# A nanobody on the strands of a DUF4625 protein

The starting design is a 114-residue nanobody lying across the strands of a DUF4625 domain-containing protein from the Bacteroidota/Chlorobiota group. Every structure and outcome here reflects how a computational model sees the interface, and none is a laboratory measurement.

Target: MKKPLSFIFLFASLVFLAGCSEEERVFEITKTEVFPMLIDSTTQQWEINIPIIVKGYSENRDGEQYVRKVMFKVELITPDGKKADTFEELDTATEEESKPDTKMDVQFYVQPADSGEYTAKISITDEFTKKTITKDQKFKVR

Starting design: QVQLQESGGGLVQAGGSLRLSCAASGSISSINSMGWYRQAPGKQREFVAISNSRESVYAGSVKGRFTISRDNAKNTVYLQMNSLEPEDTAVYYCNVKADFNRYWGQGTQVTVSA

Here is the predicted structure of the unmutated complex.
Amino acid sequence: MKKPLSFIFLFASLVFLAGCSEEERVFEITKTEVFPMLIDSTTQQWEINIPIIVKGYSENRDGEQYVRKVMFKVELITPDGKKADTFEELDTATEEESKPDTKMDVQFYVQPADSGEYTAKISITDEFTKKTITKDQKFKVR
Amino acid sequence: QVQLQESGGGLVQAGGSLRLSCAASGSISSINSMGWYRQAPGKQREFVAISNSRESVYAGSVKGRFTISRDNAKNTVYLQMNSLEPEDTAVYYCNVKADFNRYWGQGTQVTVSA
């Protein structure tokens, strides 16, 4: 009676290898929101807080440690299209464990002349890959 | 968690000066801003001054008389109050925004006599 026993492992491995690919991490802004707060009605002084949470940035290995280097940039654009302010800060850190996300709490102070809609133009760059992701958020003051 | 300790309040004559201090301690990874608000009896709390790593801003009523400063090594904010007026009489509250949260001190009384 026939029994070709050893060849079964070959069929499984061929099909199996074609389907085994490592899923690529998605570099994205997972959460962000604009919180405008009037702090002095006499001068129309506003505080603008923009928390930003990012995932999928590169983590380079340094021995058993994980290194990240993520640039956070936010430009505030006035209702008439002018640049009111720019925030730019590098998040660089070495961690003992891989981190699923990183975050930056961006803050501006503005004194708008009139009511209107500002745009926060967010740009996040992974400095190891040089990939940049962007998001625009609109908010009102006055 | 963040704890705020204010000091430096008191009684002073009009035209005098005081310096307030507020030290932040506890589990702090980053501080966005530190500043001061005040509340006179029967009035709403009002902004006085606030500072972050990029700028300092002042209420119009105190600009030119008050100066905010920070010692980042000590996580401490100061308010130098000069040319004090009776209208500056209030409880002064430290305010700190850190780690996505806003914290308030218990307040220190400033009383300016005529």
């Amino acid at each position: 009676m026939k029994k070709p026993l050893s060849f079964i492992f070959l069929f499984a491995s061929l099909v199996f290898l074609a389907g085994c690919s490592e899923e690529e991490r998605v570099f994205e802004i997972t959460k962000t929101e604009v919180f405008p707060m009037l702090i002095d009605s006499t001068t129309q002084q506003w505080e603008i807080n923009i928390p930003i949470i990012v995932k999928g940035y590169s983590e380079n290995r340094d021995g058993e440690q994980y290194v990240r280097k993520v640039m956070f940039k936010v430009e505030l654009i006035t209702p008439d299209g002018k640049k009111a302010d720019t925030f730019e800060e590098l998040d660089t850190a070495t961690e003992e464990e891989s981190k699923p996300d990183t975050k930056m709490d961006v803050q501006f102070y503005v004194q708008p002349a009139d009511s209107g809609e500002y745009t926060a133009k967010i740009s996040i760059t992974d400095e190891f890959t040089k990939k940049t992701i962007t998001k625009d958020q609109k908010f009102k003051v006055r | 968690q963040v704890q705020l300790q204010e000091s430096g309040g008191g009684l002073v004559q009009a035209g005098g000066s005081l310096r307030l201090s507020c030290a932040a301690s506890g589990s702090i990874s980053s501080i966005n801003s530190m500043g001061w608000y005040r509340q006179a009896p029967g009035k709403q709390r009002e902004f006085v001054a606030i500072s972050n790593s990029r700028e300092s801003v002042y209420a119009g009523s105190v600009k030119g008389r008050f100066t905010i400063s920070r010692d980042n090594a000590k996580n401490t904010v100061y308010l130098q109050m000069n040319s004090l007026e009776p209208e500056d009489t209030a409880v002064y509250y430290c305010n700190v925004k850190a780690d996505f949260n806003r914290y308030w001190g218990q307040g220190t009384q400033v009383t300016v006599s005529a």

Numbering runs sequentially along each chain, not by an antibody scheme. In the binder's CDR1, N32 and S33 hydrogen-bond to target D105 and Q107. In CDR2, I50, N52 and V57 gather around target Y109, while R54 pairs with target D85. In CDR3, K97 and R102 form salt bridges with target D105 and E47, and F100 rests on target P51, K103, M104 and D105. Framework F47 touches target I39 and D40.

Each new design adds mutations to the template, meaning the best design so far. Mutations always refer to the binder.

## Around target D105 and Q107

What does F100L+R102W do in CDR3?

Predicted binding is weaker. L100 retains only target P51 from the ring's contacts, and W102 trades the salt bridge to target E47 for packing on M37. Binder N32 and K97 also lose their polar links to target D105. Both changes remove interactions, so either could be responsible.

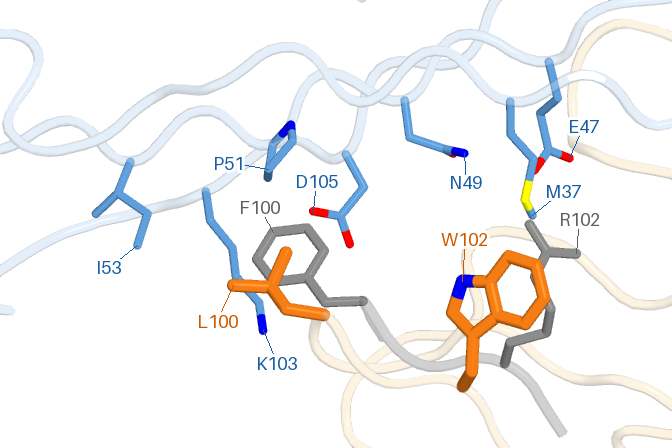
F100L+R102W near target E47, P51 and D105, with old side chains gray, new ones orange and target residues blue. Only one of the repeated predictions is pictured each time, with dashes for its possible hydrogen bonds; the discussion ignores those that don't recur across predictions.

How does N32D+I50T fare?

It is predicted to bind far worse. In CDR1, N32 hydrogen-bonds to the side chain and backbone of target D105, whereas D32 loses those bonds and brings like charges together. In CDR2, T50 still touches target Y109 and adds a hydrogen bond to it. Repulsion is the likelier culprit, though it is not tested alone.

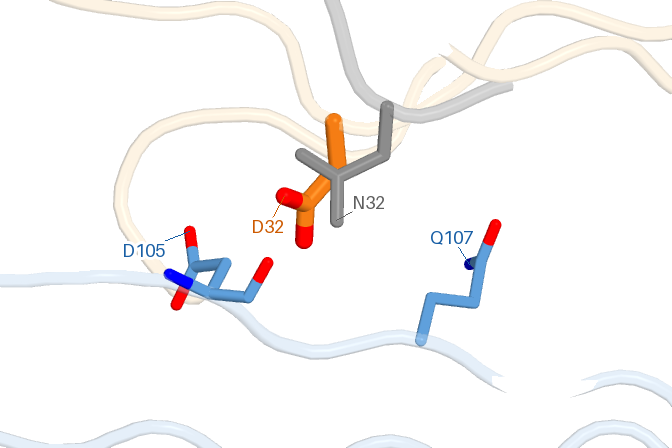
N32D beside target D105 and Q107.

What happens with S33K+A98V?

Predicted binding is improved. Binder position 33 gives up its hydrogen bond to target Q107, and the longer, positive lysine reaches target E47. Binder N32 now bonds to Q107 in place of the D105 side chain. CDR3 position 98 has no steady target contact as either residue. The new salt bridge plausibly helps, but an indirect effect of valine is possible. This design becomes the template.

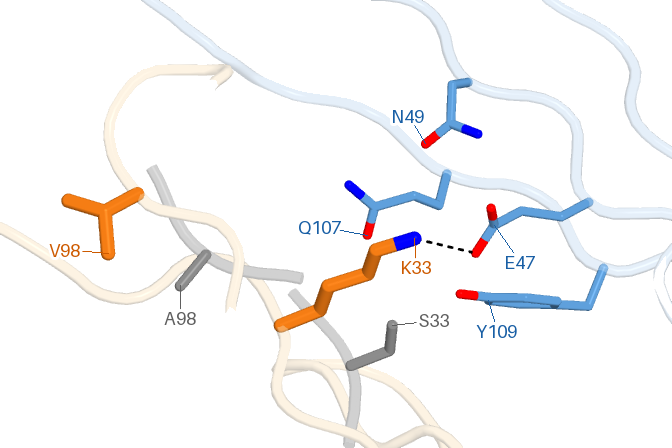
S33K+A98V with target E47, N49, Q107 and Y109.

## CDR3 and the flanking loops

What is the effect of A59Y+F100Y?

It is predicted to be strongly deleterious, and the model cannot place the binder reliably. In the template, CDR2 residue A59 only grazes target D40, while F100 lies against target P51, I53 and K103 through D105. Added bulk at 59 or a hydroxyl at 100 might disturb that fit, but there are no trustworthy new contacts to check.

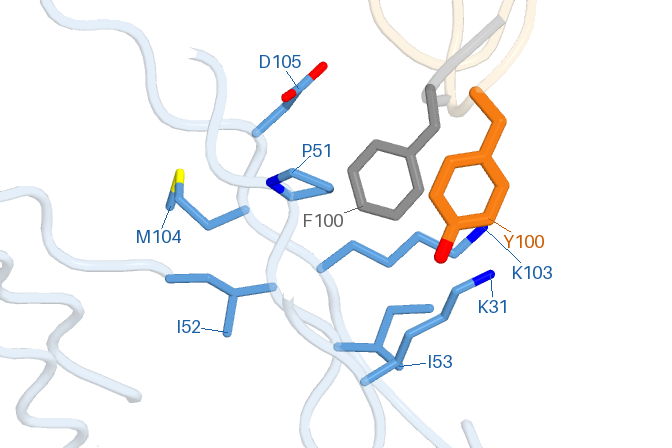
F100Y laid onto the template's pose, near target P51, I53 and M104.

And A59L+K97Q+F100Y?

Predicted binding is again far weaker, with no dependable pose. The template's K97 hydrogen-bonds to target N49 and pairs with D105, and neutral glutamine cannot form that salt bridge. Tyrosine at 100 is shared with the previous design, as is a larger residue at 59, so the cause remains open.

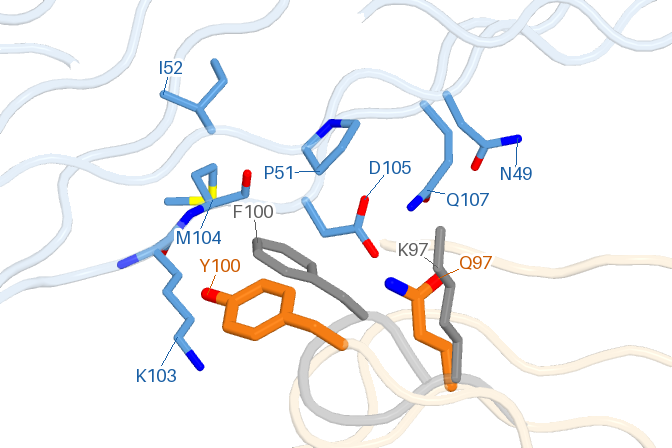
F100Y+K97Q laid onto the template's pose, near target N49, P51 and D105.

How does the binder respond to I31R+N52T?

It is predicted to bind better. In CDR1, I31 makes no lasting contact, whereas R31 lies along target E89 and M104 and forms a salt bridge with D91. In CDR2, T52 exchanges asparagine's hydrogen bond to target Q107 for packing on Y109. Binder N32 loses its links to target D105 and Q107, while K33 settles against Q107. A long, positive side chain seems well suited to this acidic edge, although threonine may contribute too. Both mutations enter the template.

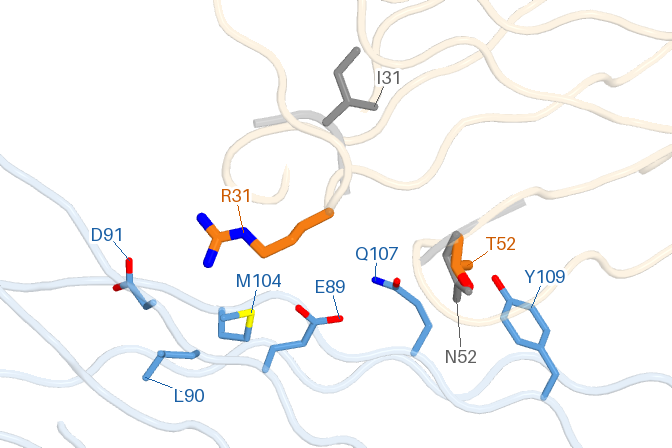
I31R+N52T near target E89, D91, M104 and Y109, with the old binder laid onto the new pose.

What comes of R31Y+I50Y+S53W?

Predicted binding is greatly reduced, and the binder's placement becomes uncertain. The mutations remove the charge that pairs binder R31 with target D91, enlarge the residue resting on target Y109, and replace a CDR2 serine that hydrogen-bonds to target E89. Lost polar interactions and crowding by the new rings are both reasonable guesses.

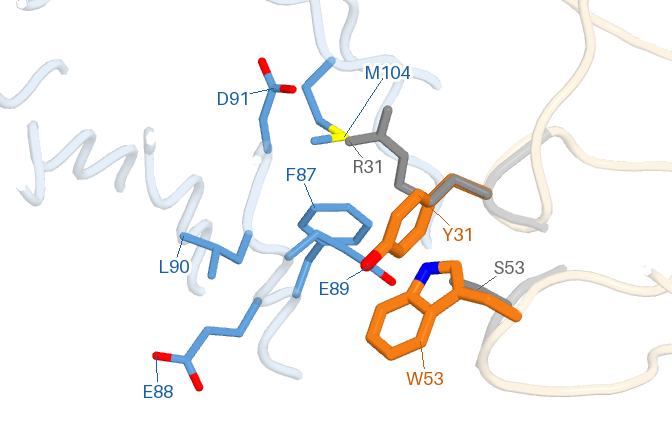
R31Y+S53W laid onto the template's pose, near target E89, D91 and M104.

Where does V57F+F100Y lead?

The design is predicted to bind far worse and has no convincing pose. The template's V57 fits against target Q45 and Y109, where phenylalanine may be too large. Y100 is also present again, making it suspect in this template, though it always comes with another change.

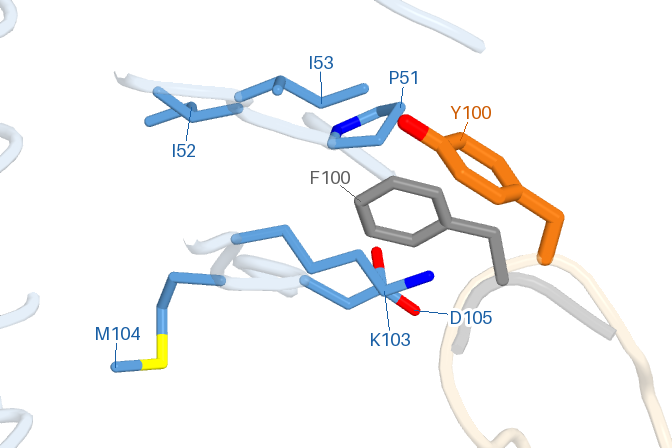
F100Y with target P51, I53, K103 and M104.

What about D99Q+F100D in CDR3?

Predicted binding is much weaker, and no reliable complex emerges. Binder D99 makes only glancing contact with target K103, so F100 has more to lose. Aspartate at 100 would remove the ring from target P51, I53 and M104 and put a negative charge near D105, which probably matters more.

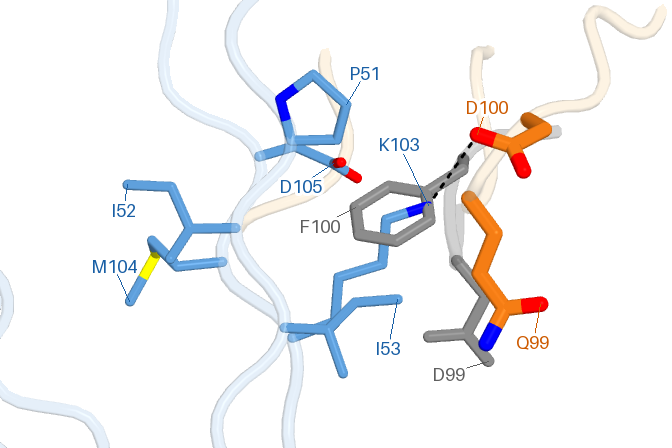
F100D+D99Q near target P51, K103 and D105.

How does R54N+F100Y compare with the template?

It is predicted to be strongly deleterious, again leaving the pose unresolved. In CDR2, R54 pairs with target D85, hydrogen-bonds to the T86 backbone and lies against F87. Asparagine has neither its reach nor its charge, but that cost cannot be separated from any cost of Y100.

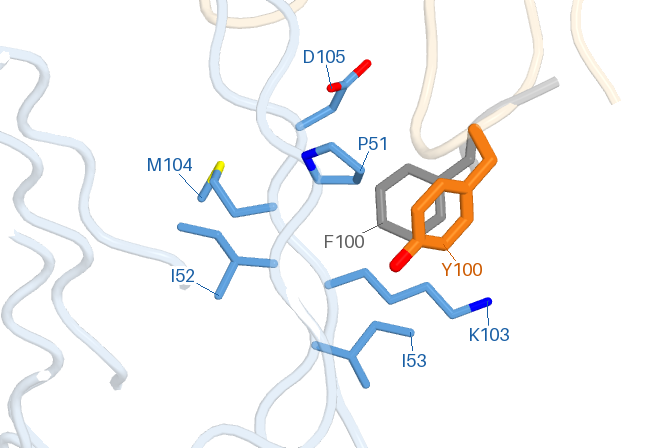
F100Y beside target P51, I53 and D105.

What follows from S53R+R54Y in CDR2?

The design is predicted to bind far worse. R53 turns serine's hydrogen bond with target E89 into a salt bridge. Y54 keeps contact with target F87 and bonds to E89 and the E88 backbone, but abandons D85 and T86. Binder R31 also loses its salt bridge to target D91. The new contacts apparently do not compensate, suggesting that the placement of an arginine matters as much as its presence.

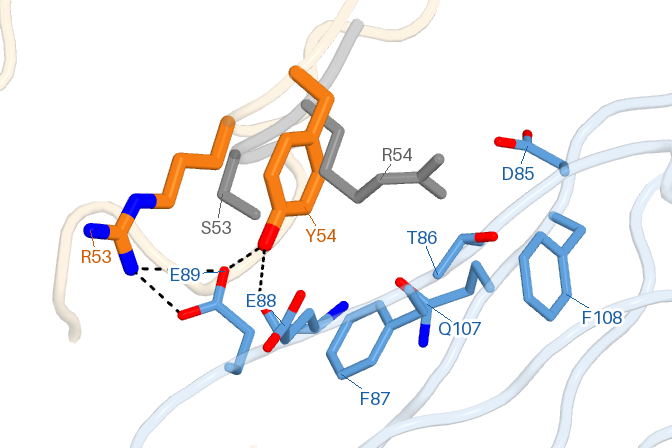
R54Y+S53R along target D85 through E89.

## Around target P51 and Y109

What does K33S+S56P+K97F do?

Predicted binding is stronger. F97 gives up lysine's polar links to target N49 and D105 and packs on F35, N49 and P51. The restored S33 loses the salt bridge to target E47 but hydrogen-bonds to Q107 and Y109. CDR2 position 56 has no steady contact before or after, though proline may stiffen the loop.

The surroundings adjust as well. Binder N32 regains a hydrogen bond to target D105, D99 pairs with target K103, and R31 lets go of target D91. Binder F100 now spans target K31, T32, E33, F35, P51 and I53. Neighboring rings on a largely nonpolar patch offer a plausible explanation, although no mutation is isolated. This is the new template.

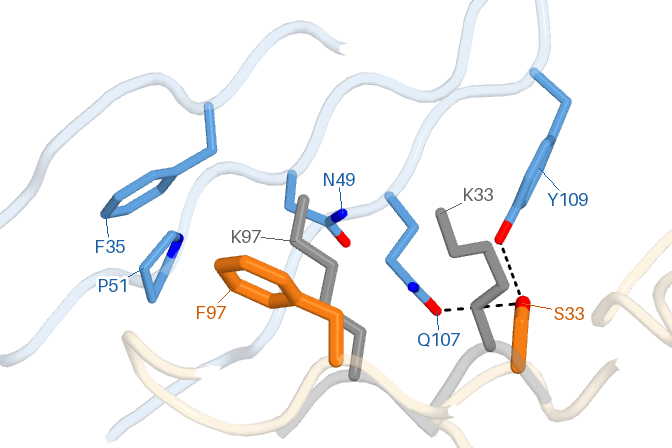
K97F+K33S near target F35, P51, Q107 and Y109, with the old binder laid onto the new pose.

How does F97R+F100G turn out?

Predicted binding is greatly reduced. R97 finds a salt bridge with target E47 and G100 makes a backbone hydrogen bond to D105, but neither packs on F35 or P51. Binder S33 also loses target Y109. The polar gains seem a poor substitute for the rings.

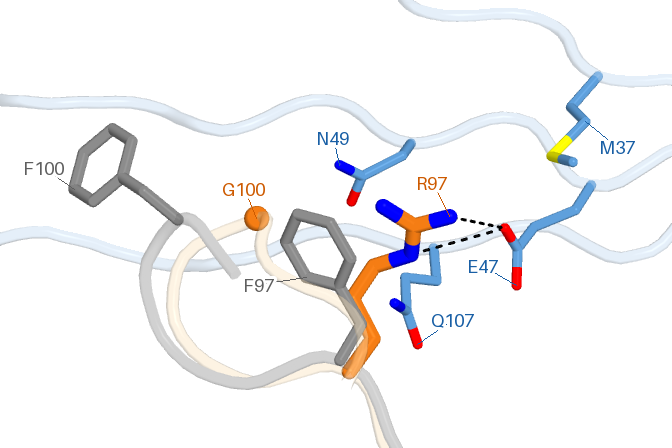
F100G+F97R near target E47, N49 and Q107, with the old binder laid onto the new pose.

What is the result of D99G+F100Y?

It is predicted to be roughly neutral. G99 keeps the backbone hydrogen bond to target D105, shedding both the salt bridge to K103 and the like charge beside D105. Y100 still packs on target K31, E33, F35 and P51 and hydrogen-bonds to the K31 and P51 backbones, while binder F97 loses P51.

Tyrosine can therefore be accommodated at 100. The ring's shifted setting or the flexible glycine beside it may allow this, or the earlier losses may have come from its partner mutations. The template stays as it is.

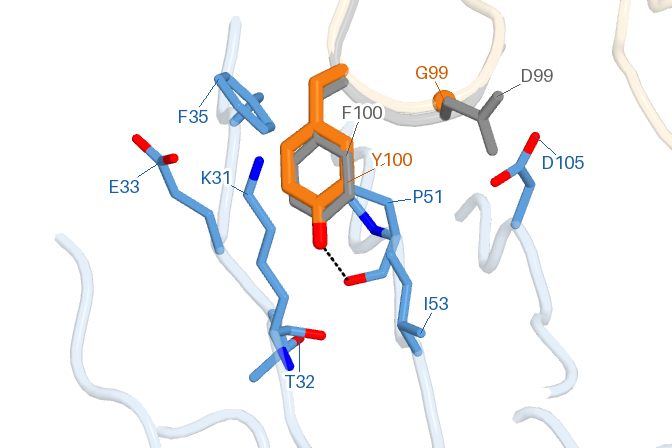
F100Y+D99G with target K31, F35, P51 and D105.

What happens with S33L+D99K?

The design is predicted to bind much worse. L33 keeps the backbone hydrogen bond to target Q107 but cannot make serine's side-chain bonds to Q107 and Y109, and binder V57 loses contact with Y109. K99 keeps its backbone bond to target D105, yet puts a positive side chain against K103. Since the previous design tolerates losing the salt bridge at 99, leucine or the reversed charge is the likelier problem.

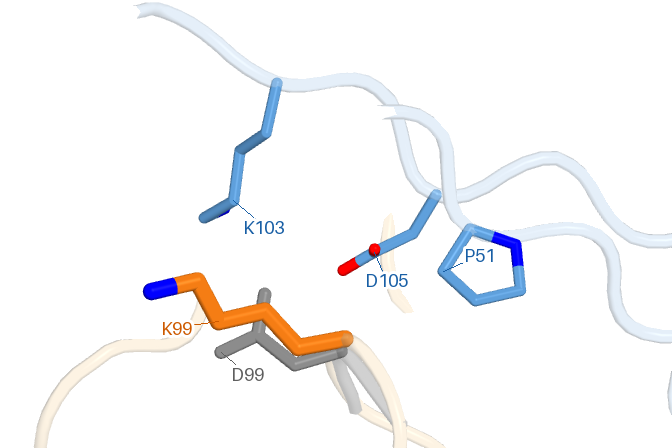
D99K near target P51, K103 and D105.

How does R54Y+V98L+F100L fare?

Predicted binding is far weaker. Y54 only brushes target T86 and E88, without arginine's bonds to D85 and T86. Position 98 skims target D105 as either residue. L100 again touches only target P51, and binder F97 loses F35 and P51, hinting that the rings support each other. Y54 and L100 each appear in an earlier design with weaker predicted binding, so both are suspect.

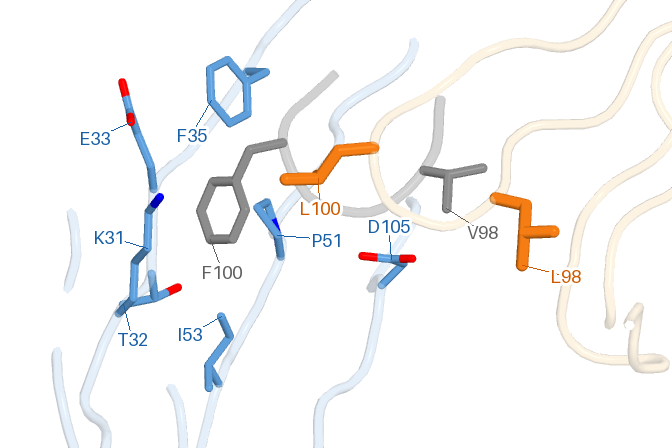
F100L+V98L with target K31, F35, P51 and D105.

What is the effect of F97R+D99E?

It is predicted to be strongly deleterious. E99 preserves the salt bridge to target K103 and the backbone bond to D105. R97 touches target F35 and N49 but not P51, and binder S33 again loses target Y109. With F100 retained and the change at 99 conservative, the loss of F97 is the most likely cause.

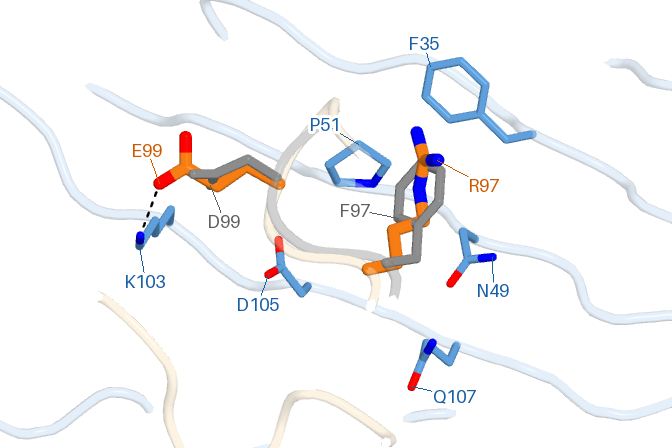
F97R+D99E near target F35, N49, P51 and K103.

## What the target wants

The best design overall carries I31R+N52T+S56P+K97F+A98V, with position 33 back to serine. It is predicted to bind far better than the starting design, with a confidently modelled interface.

Final design: QVQLQESGGGLVQAGGSLRLSCAASGSISSRNSMGWYRQAPGKQREFVAISTSREPVYAGSVKGRFTISRDNAKNTVYLQMNSLEPEDTAVYYCNVFVDFNRYWGQGTQVTVSA

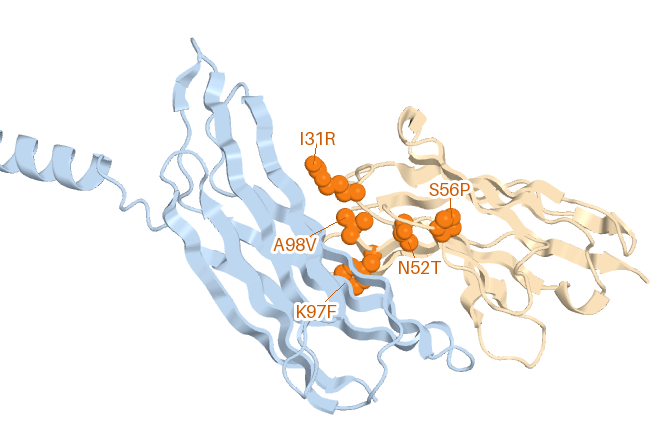
The final complex, with the target pale blue, the binder pale orange and side chains that differ from the start as orange spheres.

The predictions favor aromatic side chains at binder positions 97 and 100, covering target F35 and P51. Phenylalanine suits both, and tyrosine at 100 is tolerated only alongside G99 in the F97 template. Around this core, they favor positive residues facing acidic ones: binder R31 at target E89, R54 at D85 and R102 at E47. A neutral amide at binder 32 suits target D105, and serine at 33 bonds to target Q107 and Y109. Compact binder residues I50, T52 and V57 surround Y109. Binder P56 and V98 make little or no contact, and their contribution is unknown.

The predictions argue against a negative charge at binder 32, a positive one at 99, arginine at 97, leucine at 33, loss of the ring at 100, replacement of R54, and bulky rings around target Y109. Because all these mutations come in combinations, each preference is an inference, best supported where a pattern recurs, as at 54, 97 and 100.